# Designing a minibinder for an IS66 family transposase

The target is an IS66 family transposase from Betaproteobacteria.

Target sequence: MVPLRRRSREFPAHLPREVVEHKPQGCDCPECGGRLRKLGEDASEMLDYVPGYFRVIRHVRPRLSCSRCAKVVQEAAPSRPIARGMAAAGLLAQVVVAKYADHTPLYRQAGIYRRAGIELDRATLASWVRESAALLQPLADAVGRYVREAQKIHTDDT

Starting binder: QDEDKDKKEDKIIDKGIDIVIKKYKENFKFIKENAKDKEKRRRAIKENLYELIALFFELWAKFKQ

Predicted structure:
Amino acid sequence: MVPLRRRSREFPAHLPREVVEHKPQGCDCPECGGRLRKLGEDASEMLDYVPGYFRVIRHVRPRLSCSRCAKVVQEAAPSRPIARGMAAAGLLAQVVVAKYADHTPLYRQAGIYRRAGIELDRATLASWVRESAALLQPLADAVGRYVREAQKIHTDDT
Amino acid sequence: QDEDKDKKEDKIIDKGIDIVIKKYKENFKFIKENAKDKEKRRRAIKENLYELIALFFELWAKFKQ
């Protein structure tokens, strides 16, 4: 039996794509000043959520080559909220808000997304919640300080 | 060197927090002034929470680059 080749997860083609291009600043080779020409491009996709629907963010990184010295120039891939994760910021926010503000447990969320054509298993969602909670701690602390200051101002008697 | 990275990350986190807190203040004020109905207020608060969390994750990813 020939082992099946693993492939990158592909998002449904019907989802709207927002294309974000990441190209080097300037049009001249940083080594020798020669003109840069496009060789091709690399693309990667992330799954995002906006209120009411899923979308795909398609990150495109052109590969450029110097006509004079043949150096290849390409902008680095953008950082992700979760390293190497497929989820964009809006999707992570949706999962967290649904779980904690709408009291929708992850197994139920997985079913909801599946009916919308998006396969996200519970283990993946749980991993996102765990990592999101760690990232959100400084924000939660800051909001807490702000709320306590607002309550203090409200309760101060003059 | 590692202390310099930690200080840079703290500065980025603080900048991101300041932006999000400013947005929180604006949205909260708008909700207090305009959402008199209990259901509208609850919906607006949830939408505000969603926006703030999404914004923070975007800023975190952008600034740690």

Nothing here is measured: every structure and every effect on binding is a model's prediction.

Trial 1. Q: Binder Y50, in helix 2, hydrogen-bonds to the backbone of target Y49 and rests against target P51, G90, A93 and Q94. Binder Q65, in the tail, touches target P78 and S79. How do Y50N and Q65N alter the interaction? A: The predicted interaction is weaker than with the starting design, our baseline, and the variant has no reliable pose. Asparagine is probably too small and polar to replace the ring.

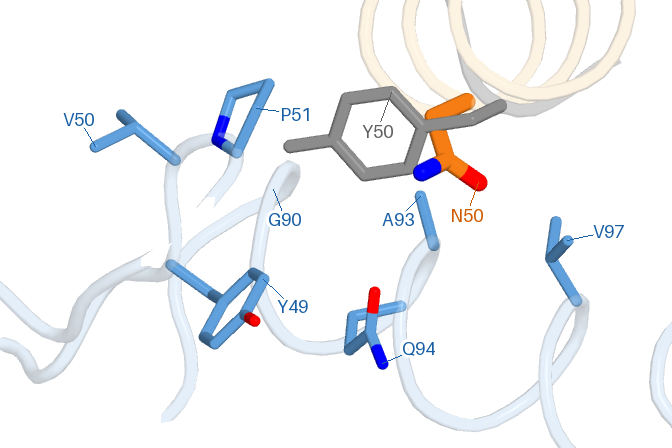
Y50N near target Y49, P51, G90, A93 and Q94, with the old side chain gray, the new one orange and target residues blue. The close-ups each come from a single predicted structure, whose polar contacts are dashed; the text follows the consensus of the predictions, so the two can differ.

Trial 2. Q: In binder helix 2, A54 grazes target A89, G90 and A93, while E58 contacts target A89. Is A54L with E58L worth synthesizing for tighter binding? A: No, it is predicted to bind worse, and its placement is uncertain. Branched leucines may fit poorly against these small target residues.

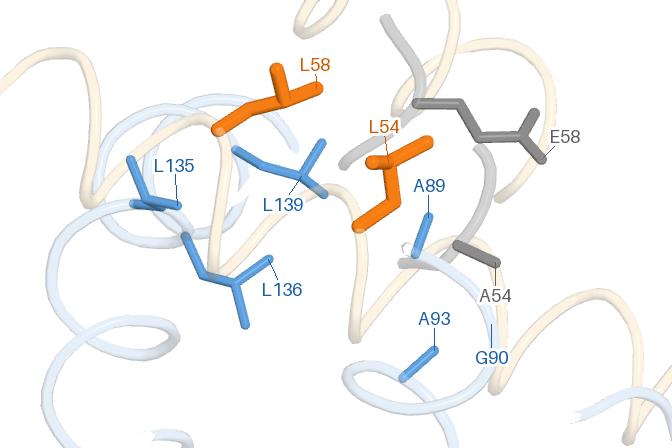
A54L and E58L laid onto the baseline's pose, with target A89, G90 and A93.

Trial 3. Q: Binder I21, in helix 1, touches target A142 and V143. Binder F57, in helix 2, nestles among target P81, A89, L92, S132, L135 and L136. Is I21E with F57W a gain-of-binding variant? A: No, it loses predicted binding and finds no convincing pose. Glutamate brings charge to a hydrophobic patch, and tryptophan may overfill the pocket.

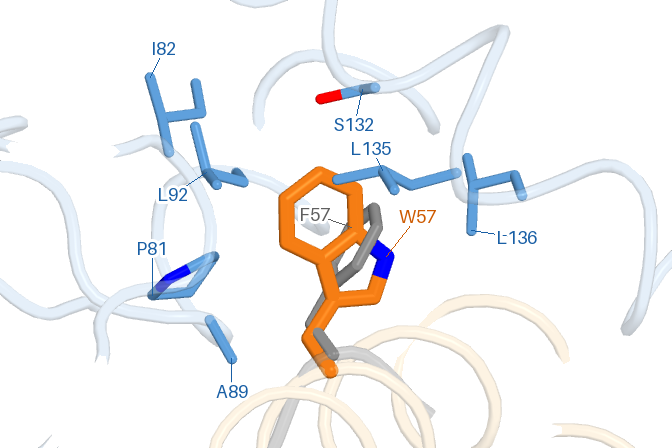
F57W among target P81, A89, L92, S132, L135 and L136.

Trial 4. Q: Binder I13 touches target P138, and binder Y24 touches target Y146. Binder Y50 lies by target Y49 and P51, and binder F56 meets target L136 and L139. What do I13V, Y24M, Y50A and F56M do to affinity? A: They lower predicted affinity, leaving the pose unresolved. Removing three aromatic rings and shortening an isoleucine probably sacrifices too much hydrophobic surface.

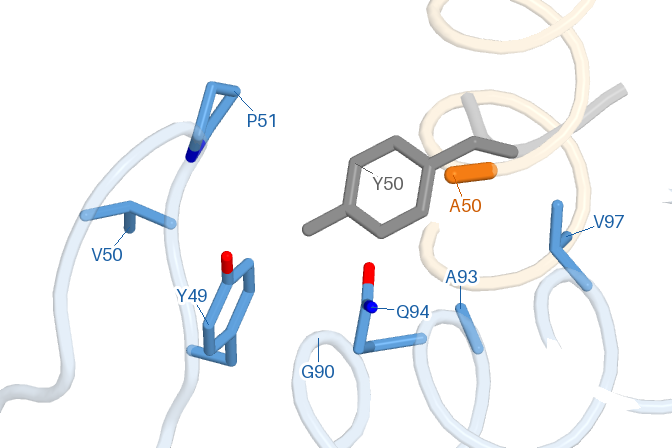
Y50A beside target Y49, P51, G90, A93 and Q94.

Trial 5. Q: Binder I17, I21 and K25 run along the target helix bearing P138, A142, V143 and Y146, while binder L49 touches target V97. How do I17V, I21S, K25R and L49R change the interaction? A: The modelled interaction is diminished, with no dependable pose. Serine gives up nonpolar contact and arginine sets a charge beside target V97, either of which could hurt.

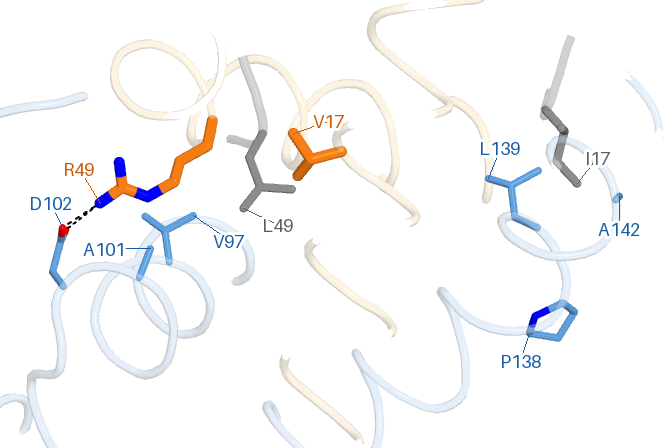
L49R and I17V with target V97, D102, P138 and A142.

Trial 6. Q: Binder I21 sits against target A142 and V143, and binder F57 fills the pocket by target L92 and L136. Is I21W with F57K worth making? A: No, binding is expected to be worse, and the model cannot place the variant reliably. Burying lysine among leucines is likely costly, which makes the tryptophan hard to judge.

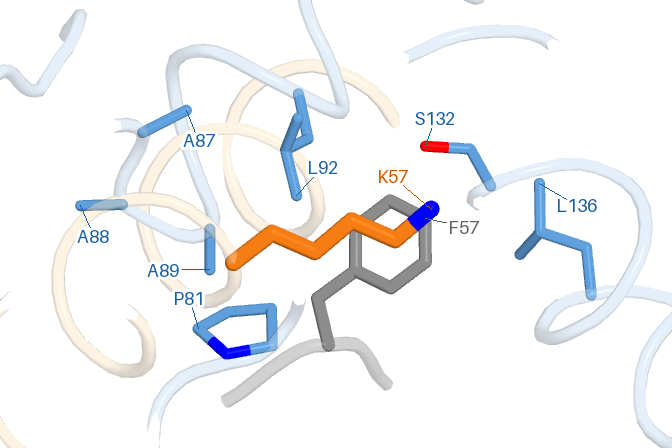
F57K laid onto the baseline's pose, among target P81, A89, L92 and L136.

Trial 7. Q: Binder V20 contacts target L139, and binder W60 contacts target L135. Do V20Y and W60Y gain binding? A: No, predicted binding falls and no clear pose emerges. Tyrosine may be too bulky at position 20 and cover less of the target at 60.

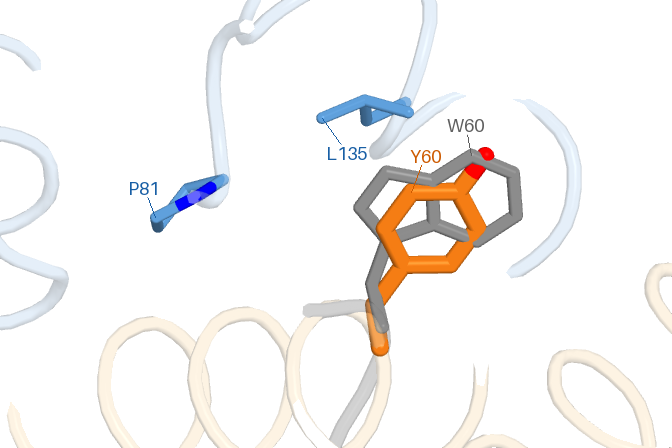
W60Y with target P81 and L135.

Trial 8. Q: Binder I13 and I17 share target P138, with I17 also reaching target A142. Binder A61 touches target R80 and P81, while binder K64 touches target S79 and hydrogen-bonds to the target's R80 backbone. What do I13V, I17F, A61V and K64R do to affinity? A: Computed affinity drops, and the pose is uncertain. The larger residues at 17 and 61 may hold the helices away from the target.

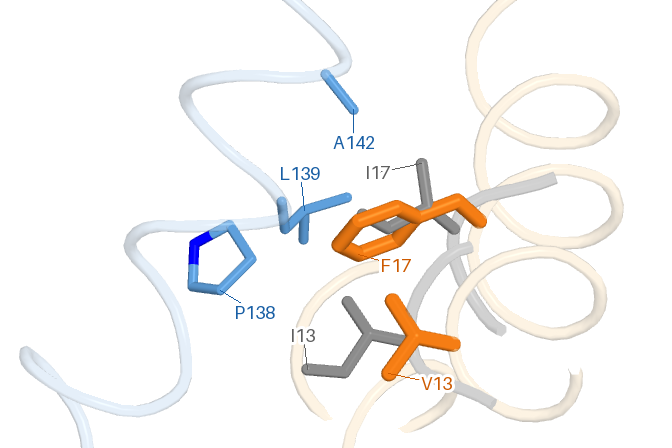
I17F and I13V beside target P138, L139 and A142.

Trial 9. Q: Binder K46 touches target V97 and forms a salt bridge with target D102. Binder F57 occupies its pocket, with binder E58 by target A89 and binder Q65 by target P78 and S79. How do K46E, F57W, E58Y and Q65E affect the interaction? A: They weaken it in the prediction, which yields no trustworthy pose. Glutamate at 46 would face a like charge, and tryptophan may again crowd the pocket.

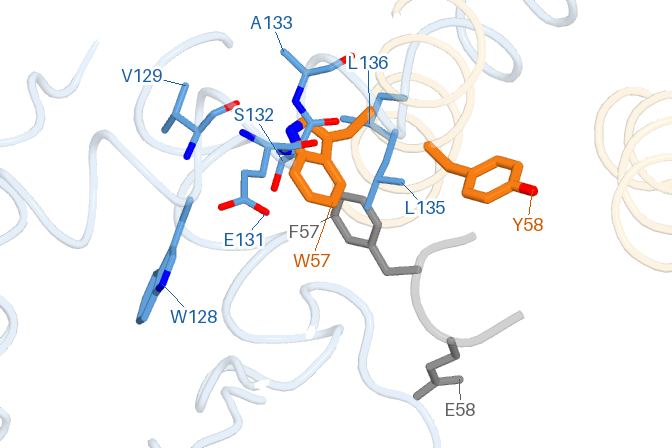
F57W and E58Y laid onto the baseline's pose, near target W128, S132, L135 and L136.

Trial 10. Q: Binder Y50 hydrogen-bonds to the backbone of target Y49 and covers target P51, G90, A93 and Q94. Binder A54 only brushes target A89, G90 and A93. Is Y50F with A54Q worth synthesizing? A: Likely yes: it is predicted to bind better and becomes the baseline. Binder F50 loses the hydrogen bond but packs against all five of those target residues, and Q54 settles on target A89 and G90. The ring seems to matter more than the hydroxyl, and slender glutamine may bridge a gap, though the two effects cannot be separated.

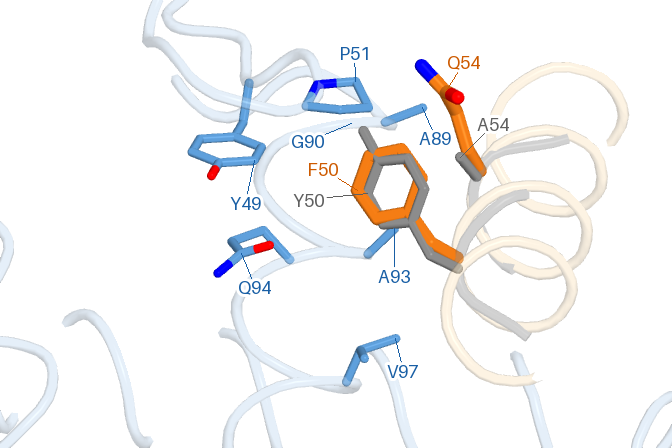
Y50F and A54Q with target Y49, P51, A89, G90, A93 and Q94.

Trial 11. Q: Binder K25 touches target Y146, binder Q54 and E58 share target A89, and binder Q65 now just skims target S79. Is the combination of K25R, Q54Y, E58D and Q65N a gain-of-binding variant? A: No, it loses predicted binding and lacks a settled pose. A rigid ring at 54 may not fit where flexible glutamine does.

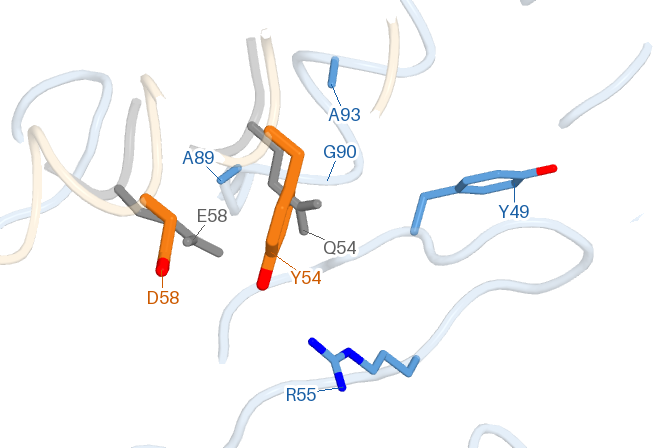
Q54Y and E58D near target Y49, A89, G90 and A93.

Trial 12. Q: In binder helix 2, R42 has no lasting target contact, and Q54 lies on target A89 and G90. What do R42Y and Q54F do to affinity? A: They reduce predicted affinity, and the binder's position is unclear. Leucine, tyrosine and phenylalanine at 54 have all appeared in poorer variants, suggesting little room for branches or rings.

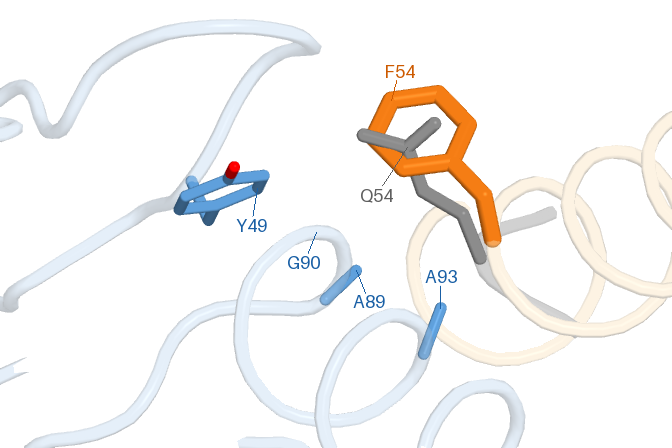
Q54F beside target Y49, A89, G90 and A93.

Trial 13. Q: Binder I17 touches target P138 and A142, and binder I21 now touches only target V143. Binder F28 and E51 make no steady contact. How do I17T, I21F, F28M and E51N alter the interaction? A: The predicted interaction is greatly enhanced, and this becomes the baseline. Binder F21 spans target A142, V143 and Y146, M28 reaches target Y146, and T17 meets target P138 and L139. Binder N51 stays out of contact. Elsewhere, binder W60 gains a hydrogen bond to the target's P81 backbone, and binder F56 leaves target L139. Fuller packing around target Y146 is a plausible cause, but no single mutation can take the credit.

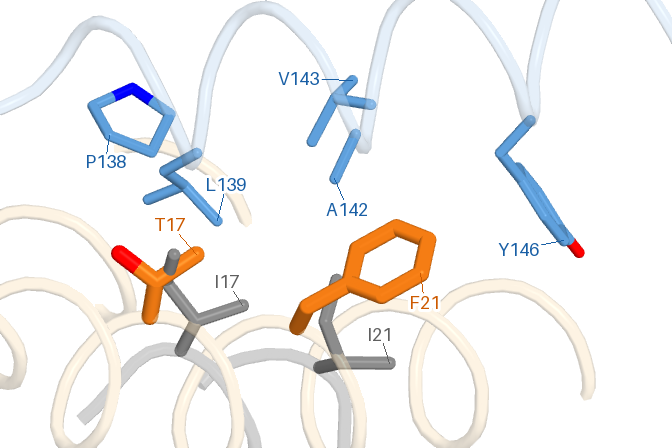
I21F and I17T along target P138, L139, A142, V143 and Y146.

Trial 14. Q: In binder helix 1, I13 rests on target L135 and P138, while K32 has no regular contact. Is I13W with K32Y worth making? A: No, it is predicted to bind far worse. Neither new ring holds on to the target. Binder T17 loses target P138, and binder V20 loses target L139 as binder F56 regains it. The bulky tryptophan may be displacing helix 1.

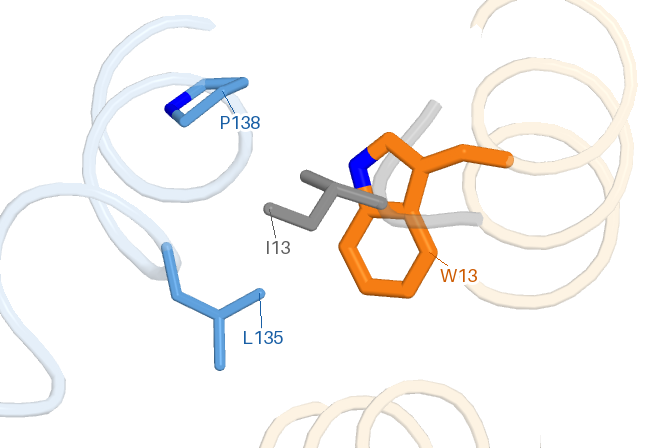
I13W with target L135 and P138.

Trial 15. Q: Binder T17 touches target P138 and L139. Binder W60 lies against target P81 and L135 and hydrogen-bonds to the P81 backbone. Do T17I and W60M gain binding? A: No, the predicted loss is large. Binder I17 keeps the same partners, but M60 hardly reaches target L135 and cannot donate the hydrogen bond. Binder V20, Y24 and M28 lose target L139, V143 and Y146 respectively, although binder F56 picks up target L139 and binder A61 target S79. Losing the tryptophan is the likelier cause, but isoleucine could also shift helix 1.

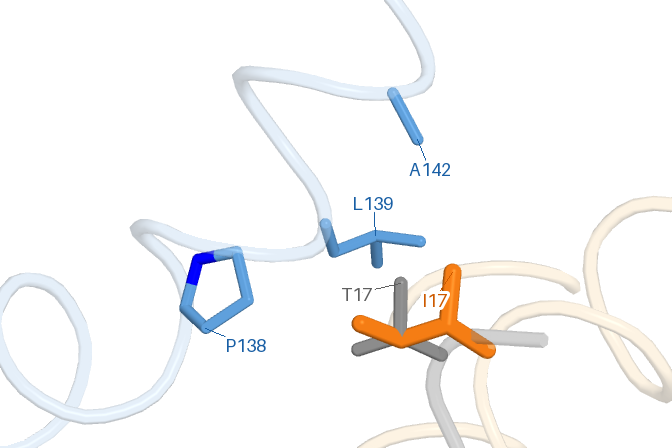
T17I near target P138, L139 and A142.

Trial 16. Q: Binder Y24 covers target V143 and Y146, and binder K64 touches target S79 and hydrogen-bonds to the target's R80 backbone. What do Y24A and K64F do to affinity? A: Predicted affinity falls sharply, with no credible pose. Alanine probably leaves a hydrophobic patch uncovered, and phenylalanine has no side-chain donor to offer the target's loop.

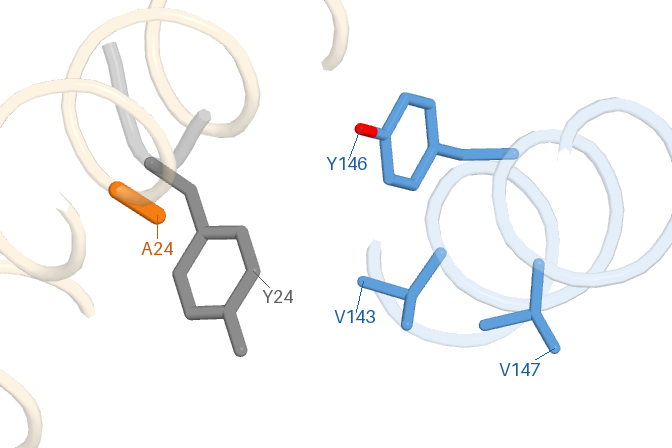
Y24A beside target V143, Y146 and V147.

Trial 17. Q: Binder V20 touches target L139, and binder Y24 touches target V143 and Y146. How do V20I and Y24W change the interaction? A: The modelled interaction is much diminished. Binder W24 retains both partners, but I20 loses target L139, which binder F56 takes up. Binder T17 slips off target P138, and binder W60 loses its hydrogen bond. Even conservative enlargements appear able to disturb the fit.

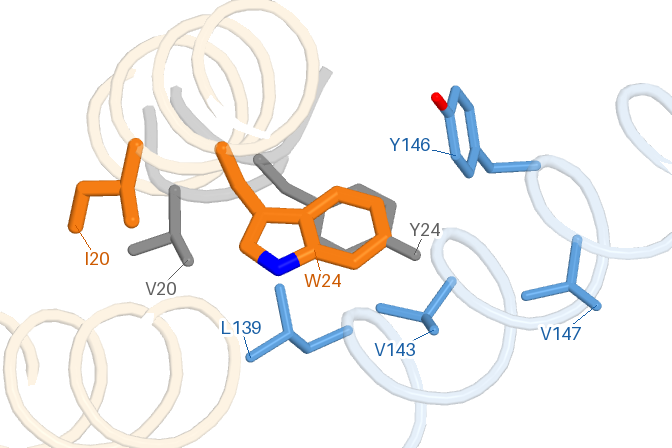
Y24W and V20I with target L139, V143, Y146 and V147.

Trial 18. Q: Binder D10, in helix 1, makes no steady contact, and binder E58 touches target A89. Is D10K with E58N worth synthesizing? A: Likely yes: predicted binding improves, and both mutations join the baseline. Binder K10 stays clear of the target and N58 only grazes target A89, so contacts do not explain the gain. Removing two negative charges might help.

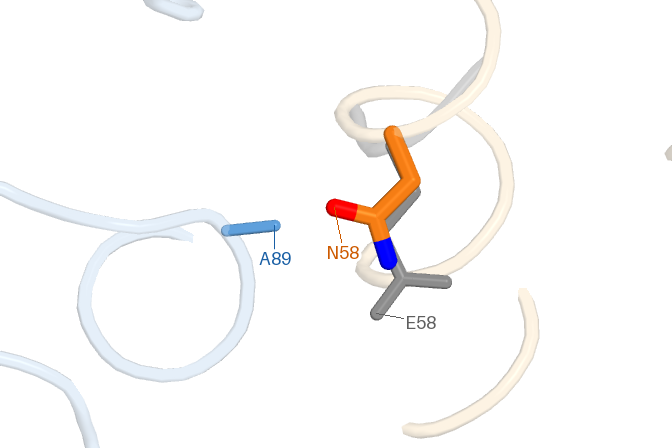
E58N next to target A89.

The best design comes from trial 18 and carries D10K, I17T, I21F, F28M, Y50F, E51N, A54Q and E58N. It is predicted to bind far better than the start, with a confidently modelled interface.

Final binder: QDEDKDKKEKKIIDKGTDIVFKKYKENMKFIKENAKDKEKRRRAIKENLFNLIQLFFNLWAKFKQ

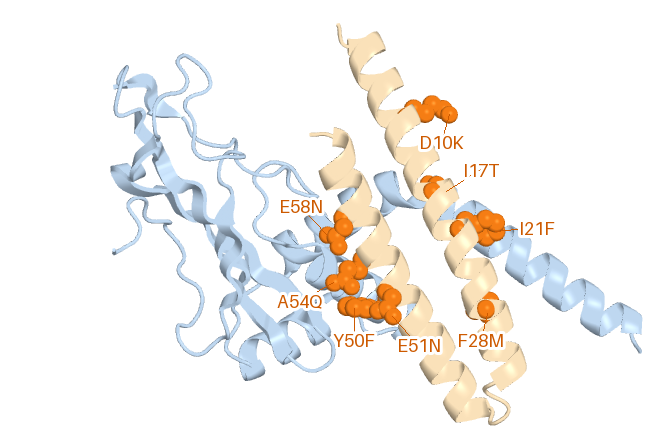
The final complex, with the target pale blue, the binder pale orange and side chains that differ from the start as orange spheres.

What does this target want? Every trial combines mutations, so these preferences are inferences. On binder helix 1, the predictions favor compact side chains at I13, T17 and V20, facing target L135, P138 and L139. Farther along, they favor aromatic F21 and Y24 over target V143 and Y146, with K25 and M28 also meeting that tyrosine.

On binder helix 2, they favor phenylalanine at 50, beside target Y49 and P51, and at 57, in the pocket around target L92 and L136. Nonpolar L49, I53 and F56 complete the core, with flexible Q54 and small A61 where space seems tight. Three polar anchors are worth keeping: binder K46 pairs with target D102, while binder W60 and K64 hydrogen-bond to the backbone of target P81 and R80.

The predictions argue against charges at binder positions 21, 49 and 57, a negative charge at 46, and giving up the rings at 24, 50 and 60. They also disfavor extra bulk at 13, 20, 24 and 57, and branched or aromatic residues at 54.